A tryptophan on a loop marks one edge of the site, which otherwise lies on helices of the target, a TlpA family protein disulfide reductase from Nitrospira sp. The binder is a 70-residue minibinder. All structures and binding effects here are predicted, with nothing measured at the bench.

Target sequence: MMWLCMSLLLWGTSLLLPQSVAAGIHDLYAQAGVKEMAEPLAAPEFALTTIEGRMIDSSHLRGNVVLVNFWATWCGPCKEEMPALKRLKESFAGSSFELLAVTTDQQVEAIRTFVRALGLEFPVLLDNTKDVSAAFGVRGLPTTVLIDRQGHLVGRAVGPRAWDSAESVALVRQILEGMK

Starting binder: QDEDYADEEAQAAQYEKFLKILEEAEANGMIMEEYLEKKYGISLEDFFSFLQEGDKSLEELKDYKKEKQQ

In silico complex, binder last:
């Protein structure tokens, strides 16, 4: 019985097996700097009004990957990452990807001016009671969450990210395409 | 968050600088990102970082450190 054990050492199994398949989505979370949620829990439901007065009900977003960004006009790091969020949204134009910017900020005119200045095309939602921010466990800004097509909270990031990076785009694409 | 509050005077000063650049961009028929790139050679990200420092005039915007990383 000359043995299969010697062949395994020569092929250096470290390069091909687990990293190409099983590590795909897990590595994508890590590369994007997004915390992967250990359990696919249902995201808190919400219904909020945009700065234009339109109601958005989260139950109507099923079938989409939803990125929810919690921010405020007084938050410097929030404003710094907003151009990258805009470019991320543009990368998924026409896809089942929704980006919502939720704020507890009371300065509606400053919010409108900021949206105009940056040419933001995604909804900006008013969480005046702070109930939605609290339901998502938001403790610091910016906080970003990823919700899959089935309405499960799958990812969280506290602090700013390069949301237009190849790593972030790859993560969002995989959540859109891979988890049915 | 308590740690994220800012001086009302500092916030107002930042907002005034933001509005001035926005006004200039619109007067030139541009969105702010285009205007900043063309006139100052800086990104929106760099502009918001500049505003956060708070102690600089708009005349110093052309010399901002992020612009020099290119």
């Amino acid at each position: 019985m000359m043995w299969l054990c010697m062949s395994l050492l020569l092929w250096g199994t470290s390069l091909l097996l687990p990293q190409s398949v099983a590590a795909g989505i897990h590595d994508l979370y890590a590369q994007a700097g997004v915390k992967e949620m250990a359990e696919p829990l249902a995201a808190p439901e919400f219904a909020l009004t945009t700065i234009e007065g339109r109601m958005i009900d989260s139950s109507h977003l099923r079938g989409n990957v939803v990125l929810v960004n919690f921010w405020a006009t007084w938050c410097g790091p929030c404003k710094e990452e907003m151009p990258a969020l805009k470019r991320l949204k543009e990368s998924f134009a026409g896809s089942s990807f929704e980006l919502l910017a939720v704020t507890t900020d009371q300065q509606v005119e400053a919010i409108r001016t900021f949206v105009r200045a940056l040419g933001l095309e995604f909804p900006v939602l008013l969480d005046n009671t702070k109930d939605v921010s609290a339901a998502f466990g938001v403790r610091g800004l910016p906080t970003t969450v990823l919700i899959d097509r089935q309405g499960h909270l799958v990812g969280r990031a506290v602090g700013p990210r390069a949301w237009d990076s190849a790593e972030s785009v790859a993560l969002v694409r995989q959540i859109l395409e891979g988890m049915k | 968050q308590d740690e994220d509050y800012a001086d009302e005077e500092a916030q107002a000063a930042q907002y005034e600088k933001f509005l001035k650049i926005l006004e200039e961009a619109e007067a030139n028929g541009m969105i702010m990102e285009e205007y900043l790139e063309k006139k100052y050679g800086i990104s929106l990200e760099d502009f918001f970082s500049f505003l956060q420092e708070g102690d600089k005039s708009l005349e110093e915007l052309k010399d901002y450190k992020k612009e020099k990383q290119q």

Each variant mutates the parent, meaning the best binder so far, and is compared with it.

## Variant 1

On binder helix 1, Y15 rests on target A110, F18 on target F114 and A117, and L22 on A117. With Y15->F, F18->I and L22->M, would binding get stronger?

Result: No, it is predicted to weaken greatly. The binder cannot be placed reliably, and no single mutation can be blamed.

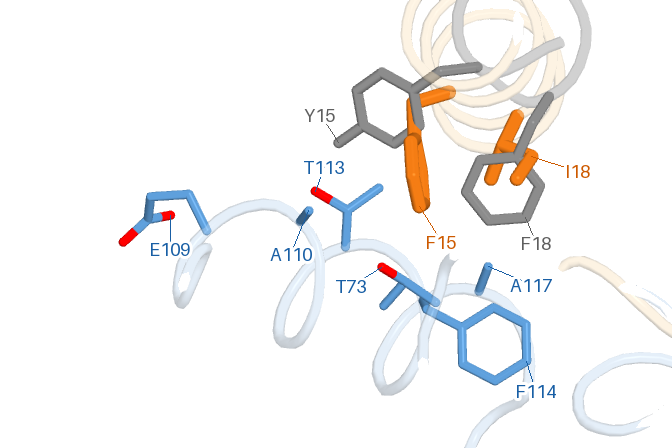
Y15->F and F18->I near target A110, F114 and A117, with old side chains gray, new ones orange and target residues blue. The close-ups each come from a single predicted structure, whose polar contacts are dashed; the text goes by what most predictions agree on, which may be fewer bonds.

## Variant 2

Binder L19 grazes target T113. On helix 3, L44 meets target P83 and L118, while F48 covers target K79, E80, F114 and L118. Should L19->F, L44->I and F48->Y together be avoided?

Result: Yes, predicted binding drops, and the pose is uncertain. One possible cause is the tyrosine hydroxyl landing on a partly nonpolar surface.

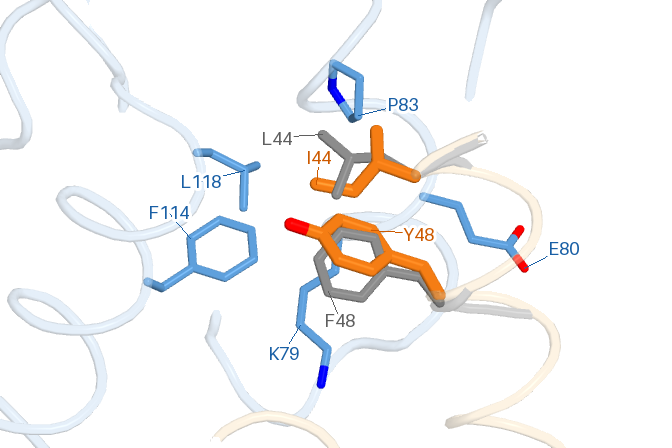
F48->Y and L44->I overlaid on the parent's pose, near target E80, P83, F114 and L118.

## Variant 3

Binder E26, on helix 1, forms a salt bridge with target R116. Is E26->A affinity-enhancing, affinity-reducing or neutral?

Result: Strongly affinity-reducing in the prediction, with no dependable pose. Alanine cannot pair with arginine, so the bridge probably helps anchor this helix.

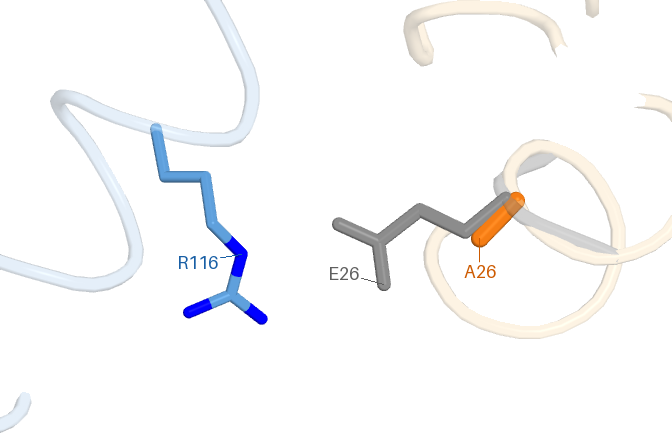
E26->A overlaid on the parent's pose, beside target R116.

## Variant 4

Binder Y15 lies against target A110, and E26 pairs with target R116. Should Y15->E with E26->I go into affinity maturation?

Result: No, the pair seems to undermine predicted binding severely. The pose is unresolved, but losing the salt bridge again could be explanation enough.

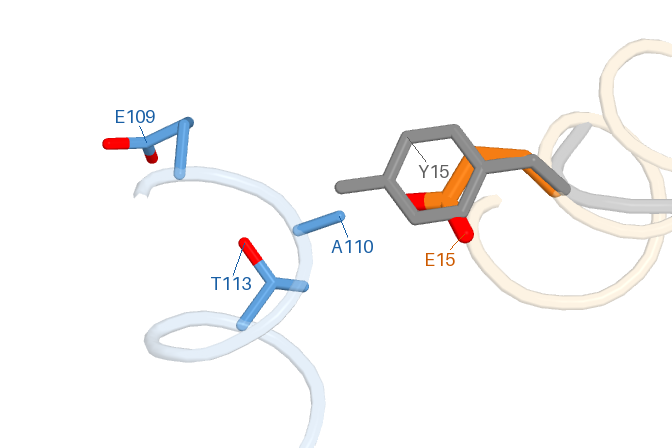
Y15->E overlaid on the parent's pose, near target E109, A110 and T113.

## Variant 5

Binder Q52, on helix 3, touches target G76. Does Q52->N make a better, worse or equivalent binder?

Result: A better binder, as modelled, and the new parent. N52 still touches G76 and adds hydrogen bonds to its backbone and to target E80. Being one carbon shorter apparently puts the amide where it can reach both.

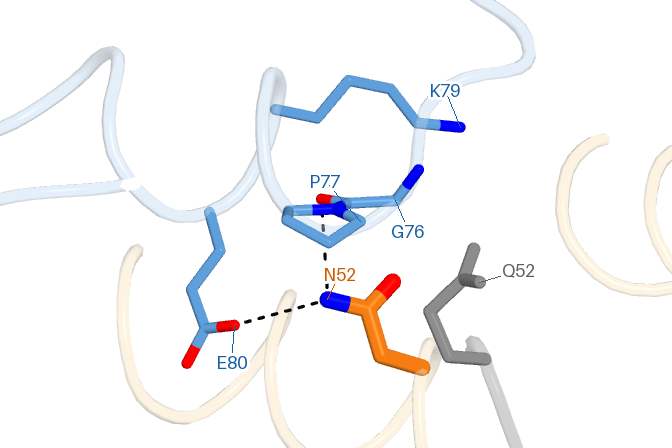
Q52->N among target G76, P77, K79 and E80.

## Variant 6

Binder Q1, at the chain's start, has no lasting target contact, while F18 sits on target F114 and A117. Would Q1->E with F18->Y strengthen binding?

Result: No, it is expected to weaken sharply, and no trustworthy pose emerges. The likelier cause is the new hydroxyl at 18, facing a hydrophobic patch.

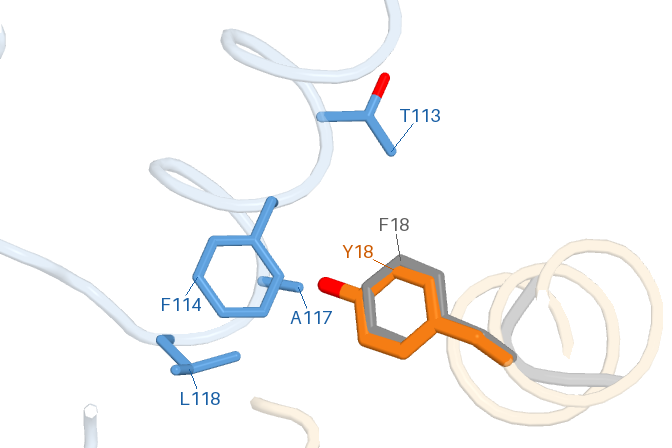
F18->Y overlaid on the parent's pose, near target F114, A117 and L118.

## Variant 7

Binder Y15 touches target A110, L22 touches target A117, and F48 spans target K79, E80, F114 and L118. Should Y15->W, L22->F and F48->L together be avoided?

Result: No, they boost predicted binding, and all three join the parent. W15 now reaches target A110 and T113, and F22 covers target T113, R116 and A117. The smaller L48 settles on target E80 and P83. Binder F18 and L44 also pick up target L118, and binder S49 bonds to E80, the last two restoring starting contacts. Larger rings on helix 1 and less bulk on helix 3 may let both seat better, though the credit is shared.

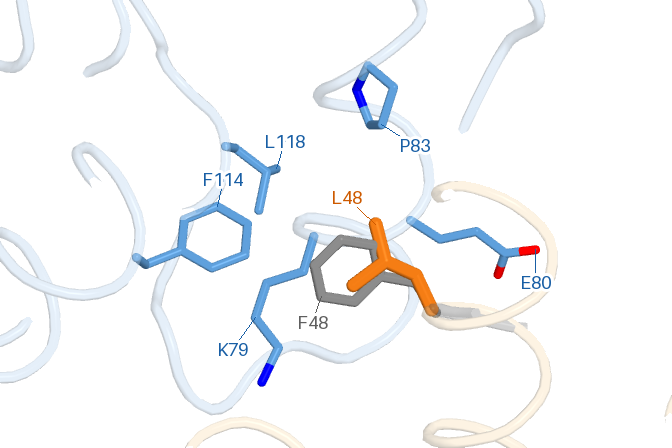
F48->L among target K79, E80, P83, F114 and L118.

## Variant 8

Binder L48 rests on target E80 and P83. Does L48->Y enhance affinity, reduce it or leave it alone?

Result: It reduces computed affinity greatly and leaves the pose in doubt. Leucine and phenylalanine have both been accommodated here, so tyrosine's extra length and polarity are the suspects.

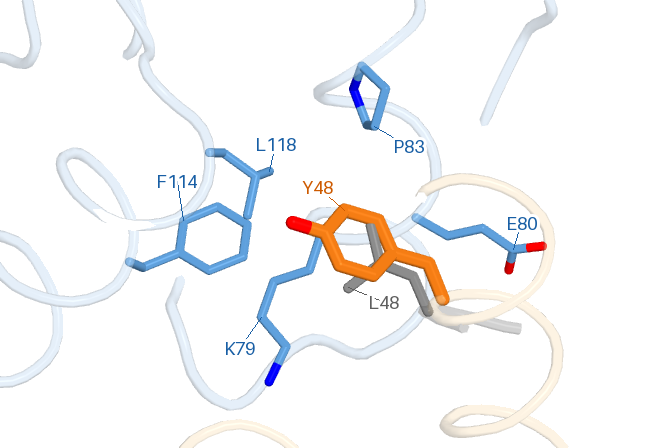
L48->Y overlaid on the parent's pose, near target E80, P83 and F114.

## Variant 9

Binder E3, early in helix 1, brushes target W74, and F18 contacts target F114, A117 and L118. Do E3->V and F18->W belong in the maturation round?

Result: No, predicted binding falls steeply, without a reliable pose. Tryptophan may be too large for this patch, although its effect is not isolated.

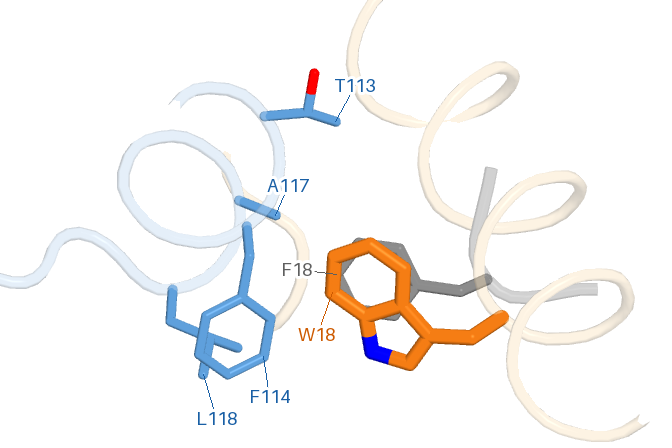
F18->W near target T113, F114, A117 and L118.

## Variant 10

Binder E3 skims target W74, W15 covers target A110 and T113, and L48 meets target E80 and P83. Is a binder with E3->D, W15->L and L48->E better, worse or equivalent?

Result: Far worse by prediction, with its placement uncertain. Shrinking position 15 and putting an acid beside target E80 could each hurt.

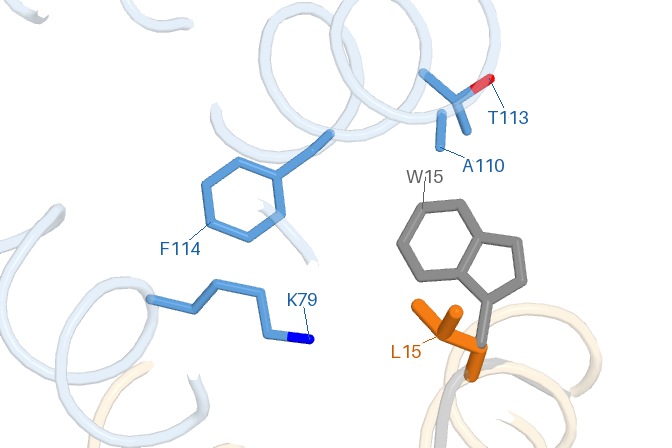
W15->L overlaid on the parent's pose, near target A110, T113 and F114.

## Variant 11

Binder Q70 ends the chain and makes no persistent target contact. Would Q70->I strengthen binding?

Result: No, predicted binding stays about the same, and the parent is kept. I70 also stays clear of the target, which presumably explains the indifference.

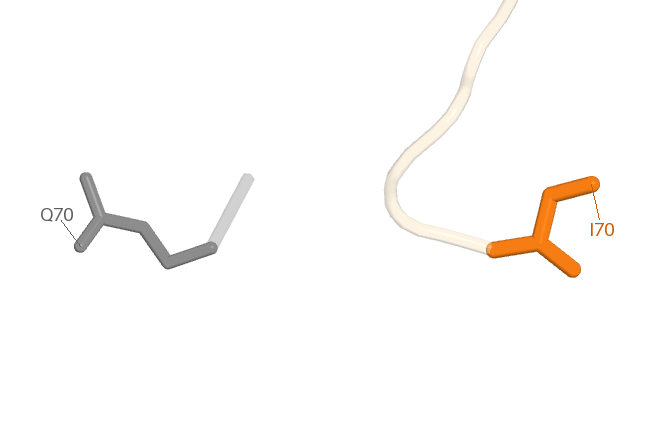
Q70->I, with the parent overlaid on the variant's pose and no target residue close enough to draw.

## Variant 12

Binder F18 lies across target F114, A117 and L118. Should F18->M be avoided?

Result: Yes, modelled binding drops heavily. M18 keeps F114 but loses A117 and L118. Hydrophobicity alone seems insufficient, as a flexible chain fails to cover what the flat ring does.

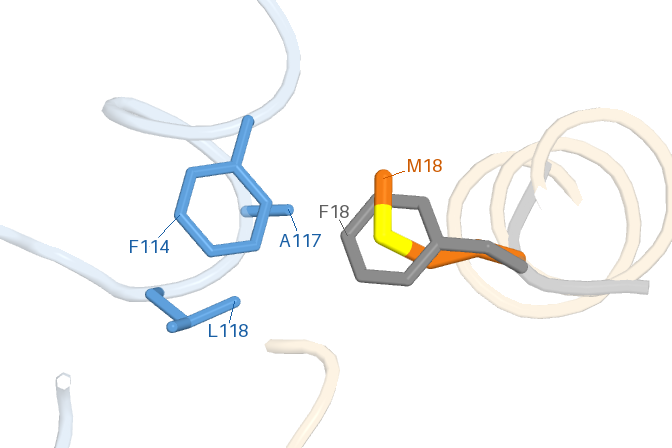
F18->M beside target F114, A117 and L118.

## Variant 13

Binder L44 touches target P83 and L118, while E45 touches P83 and forms a salt bridge with target R87. Are L44->I and E45->D together enhancing, reducing or neutral?

Result: Affinity-enhancing, as predicted, and both enter the parent. I44 and D45 keep the same partners, while binder K66 loses a salt bridge to target E80. The contacts do not explain the gain. Still, I44 can evidently be accommodated, so it need not have caused variant 2's decline.

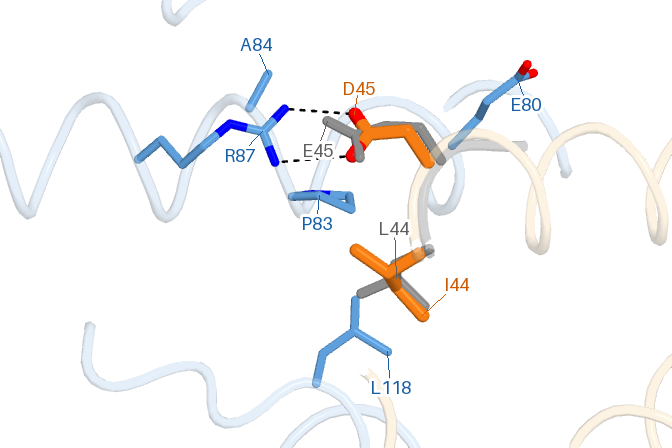
E45->D and L44->I near target P83, R87 and L118.

## Variant 14

In the current parent, W15 contacts target A110, T113 and F114. Should the reversion W15->Y go into maturation?

Result: No, it appears to cut predicted binding drastically. Y15 reaches only A110, suggesting that tryptophan's broad double ring is needed to span all three.

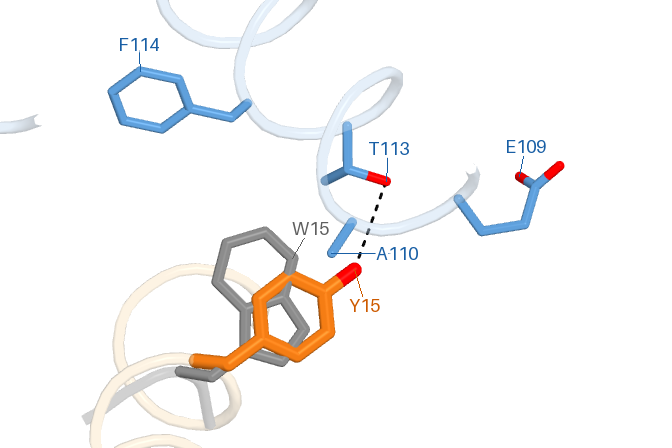
W15->Y near target A110, T113 and F114.

## Variant 15

Binder I44 meets target P83 and L118, D45 touches P83 and pairs with target R87, and S49 hydrogen-bonds to target E80. Do I44->W, D45->V and S49->R make a better, worse or equivalent binder?

Result: A worse binder in the model, with a shifted pose. W44 bonds to the backbone of target K79 and contacts target E80, P83, F114 and L118. V45 touches E80, and R49 finds no stable partner. Binder I31, M32 and E33 gain contacts, but binder Q11 leaves target W74, F18 leaves L118 and L48 leaves P83. The new contacts apparently cannot repay these losses and the broken links from positions 45 and 49.

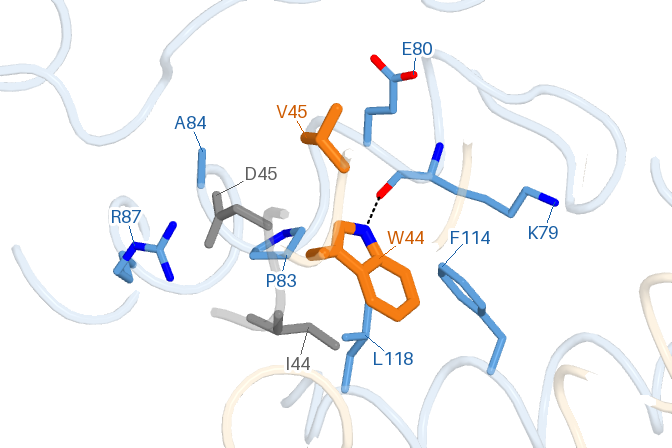
I44->W and D45->V near target K79, E80, P83, R87 and L118.

## Variant 16

Binder L19 only grazes target T113, whereas F22 covers target T113, R116 and A117. Would L19->N with F22->M tighten binding?

Result: No, it is predicted to loosen greatly, and the pose becomes unreliable. Losing the ring at 22 may cost coverage, and asparagine may destabilise helix 1.

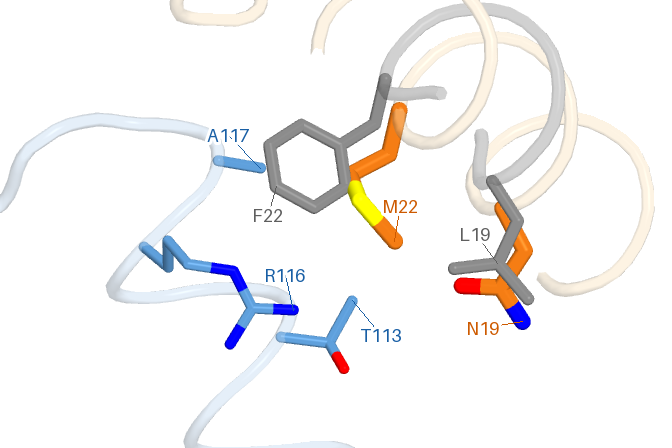
F22->M and L19->N near target T113, R116 and A117.

## Variant 17

Binder F22 sits against target T113, R116 and A117. Should F22->W be avoided?

Result: Yes, predicted binding falls a long way, with no convincing pose. The larger ring may simply overfill the space.

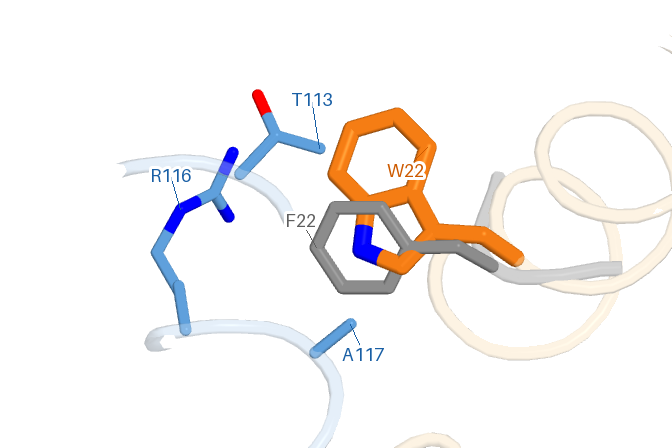
F22->W overlaid on the parent's pose, near target T113, R116 and A117.

## What this target wants

The best design is variant 13, carrying Y15->W, L22->F, L44->I, E45->D, F48->L and Q52->N. It is predicted to bind far better than the start, with a confidently modelled interface.

Final binder: QDEDYADEEAQAAQWEKFLKIFEEAEANGMIMEEYLEKKYGISIDDFLSFLNEGDKSLEELKDYKKEKQQ

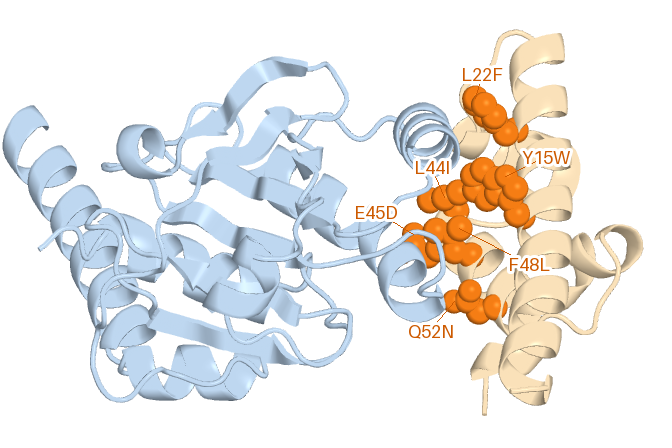
The final complex, with the target pale blue, the binder pale orange and side chains that differ from the start as orange spheres.

On binder helix 1, the predictions favor closely sized aromatic rings over the target's A110 to L118 helix: tryptophan at 15 and phenylalanine at 18 and 22. They also favor an acid at 26 to pair with target R116. Binder Q11 on target W74 and M32 on target A117 add contacts that were never mutated.

On helix 3, they favor aliphatic I44 and L48 around target P83, an acid at 45 for target R87, and short polar S49 and N52 to bond with target E80, with N52 also reaching the G76 backbone. Several of these preferences rest on combined mutations.

The predictions argue against removing the acid at 26, shrinking 15, replacing the phenylalanine at 18, enlarging 22 to tryptophan or putting tyrosine at 48.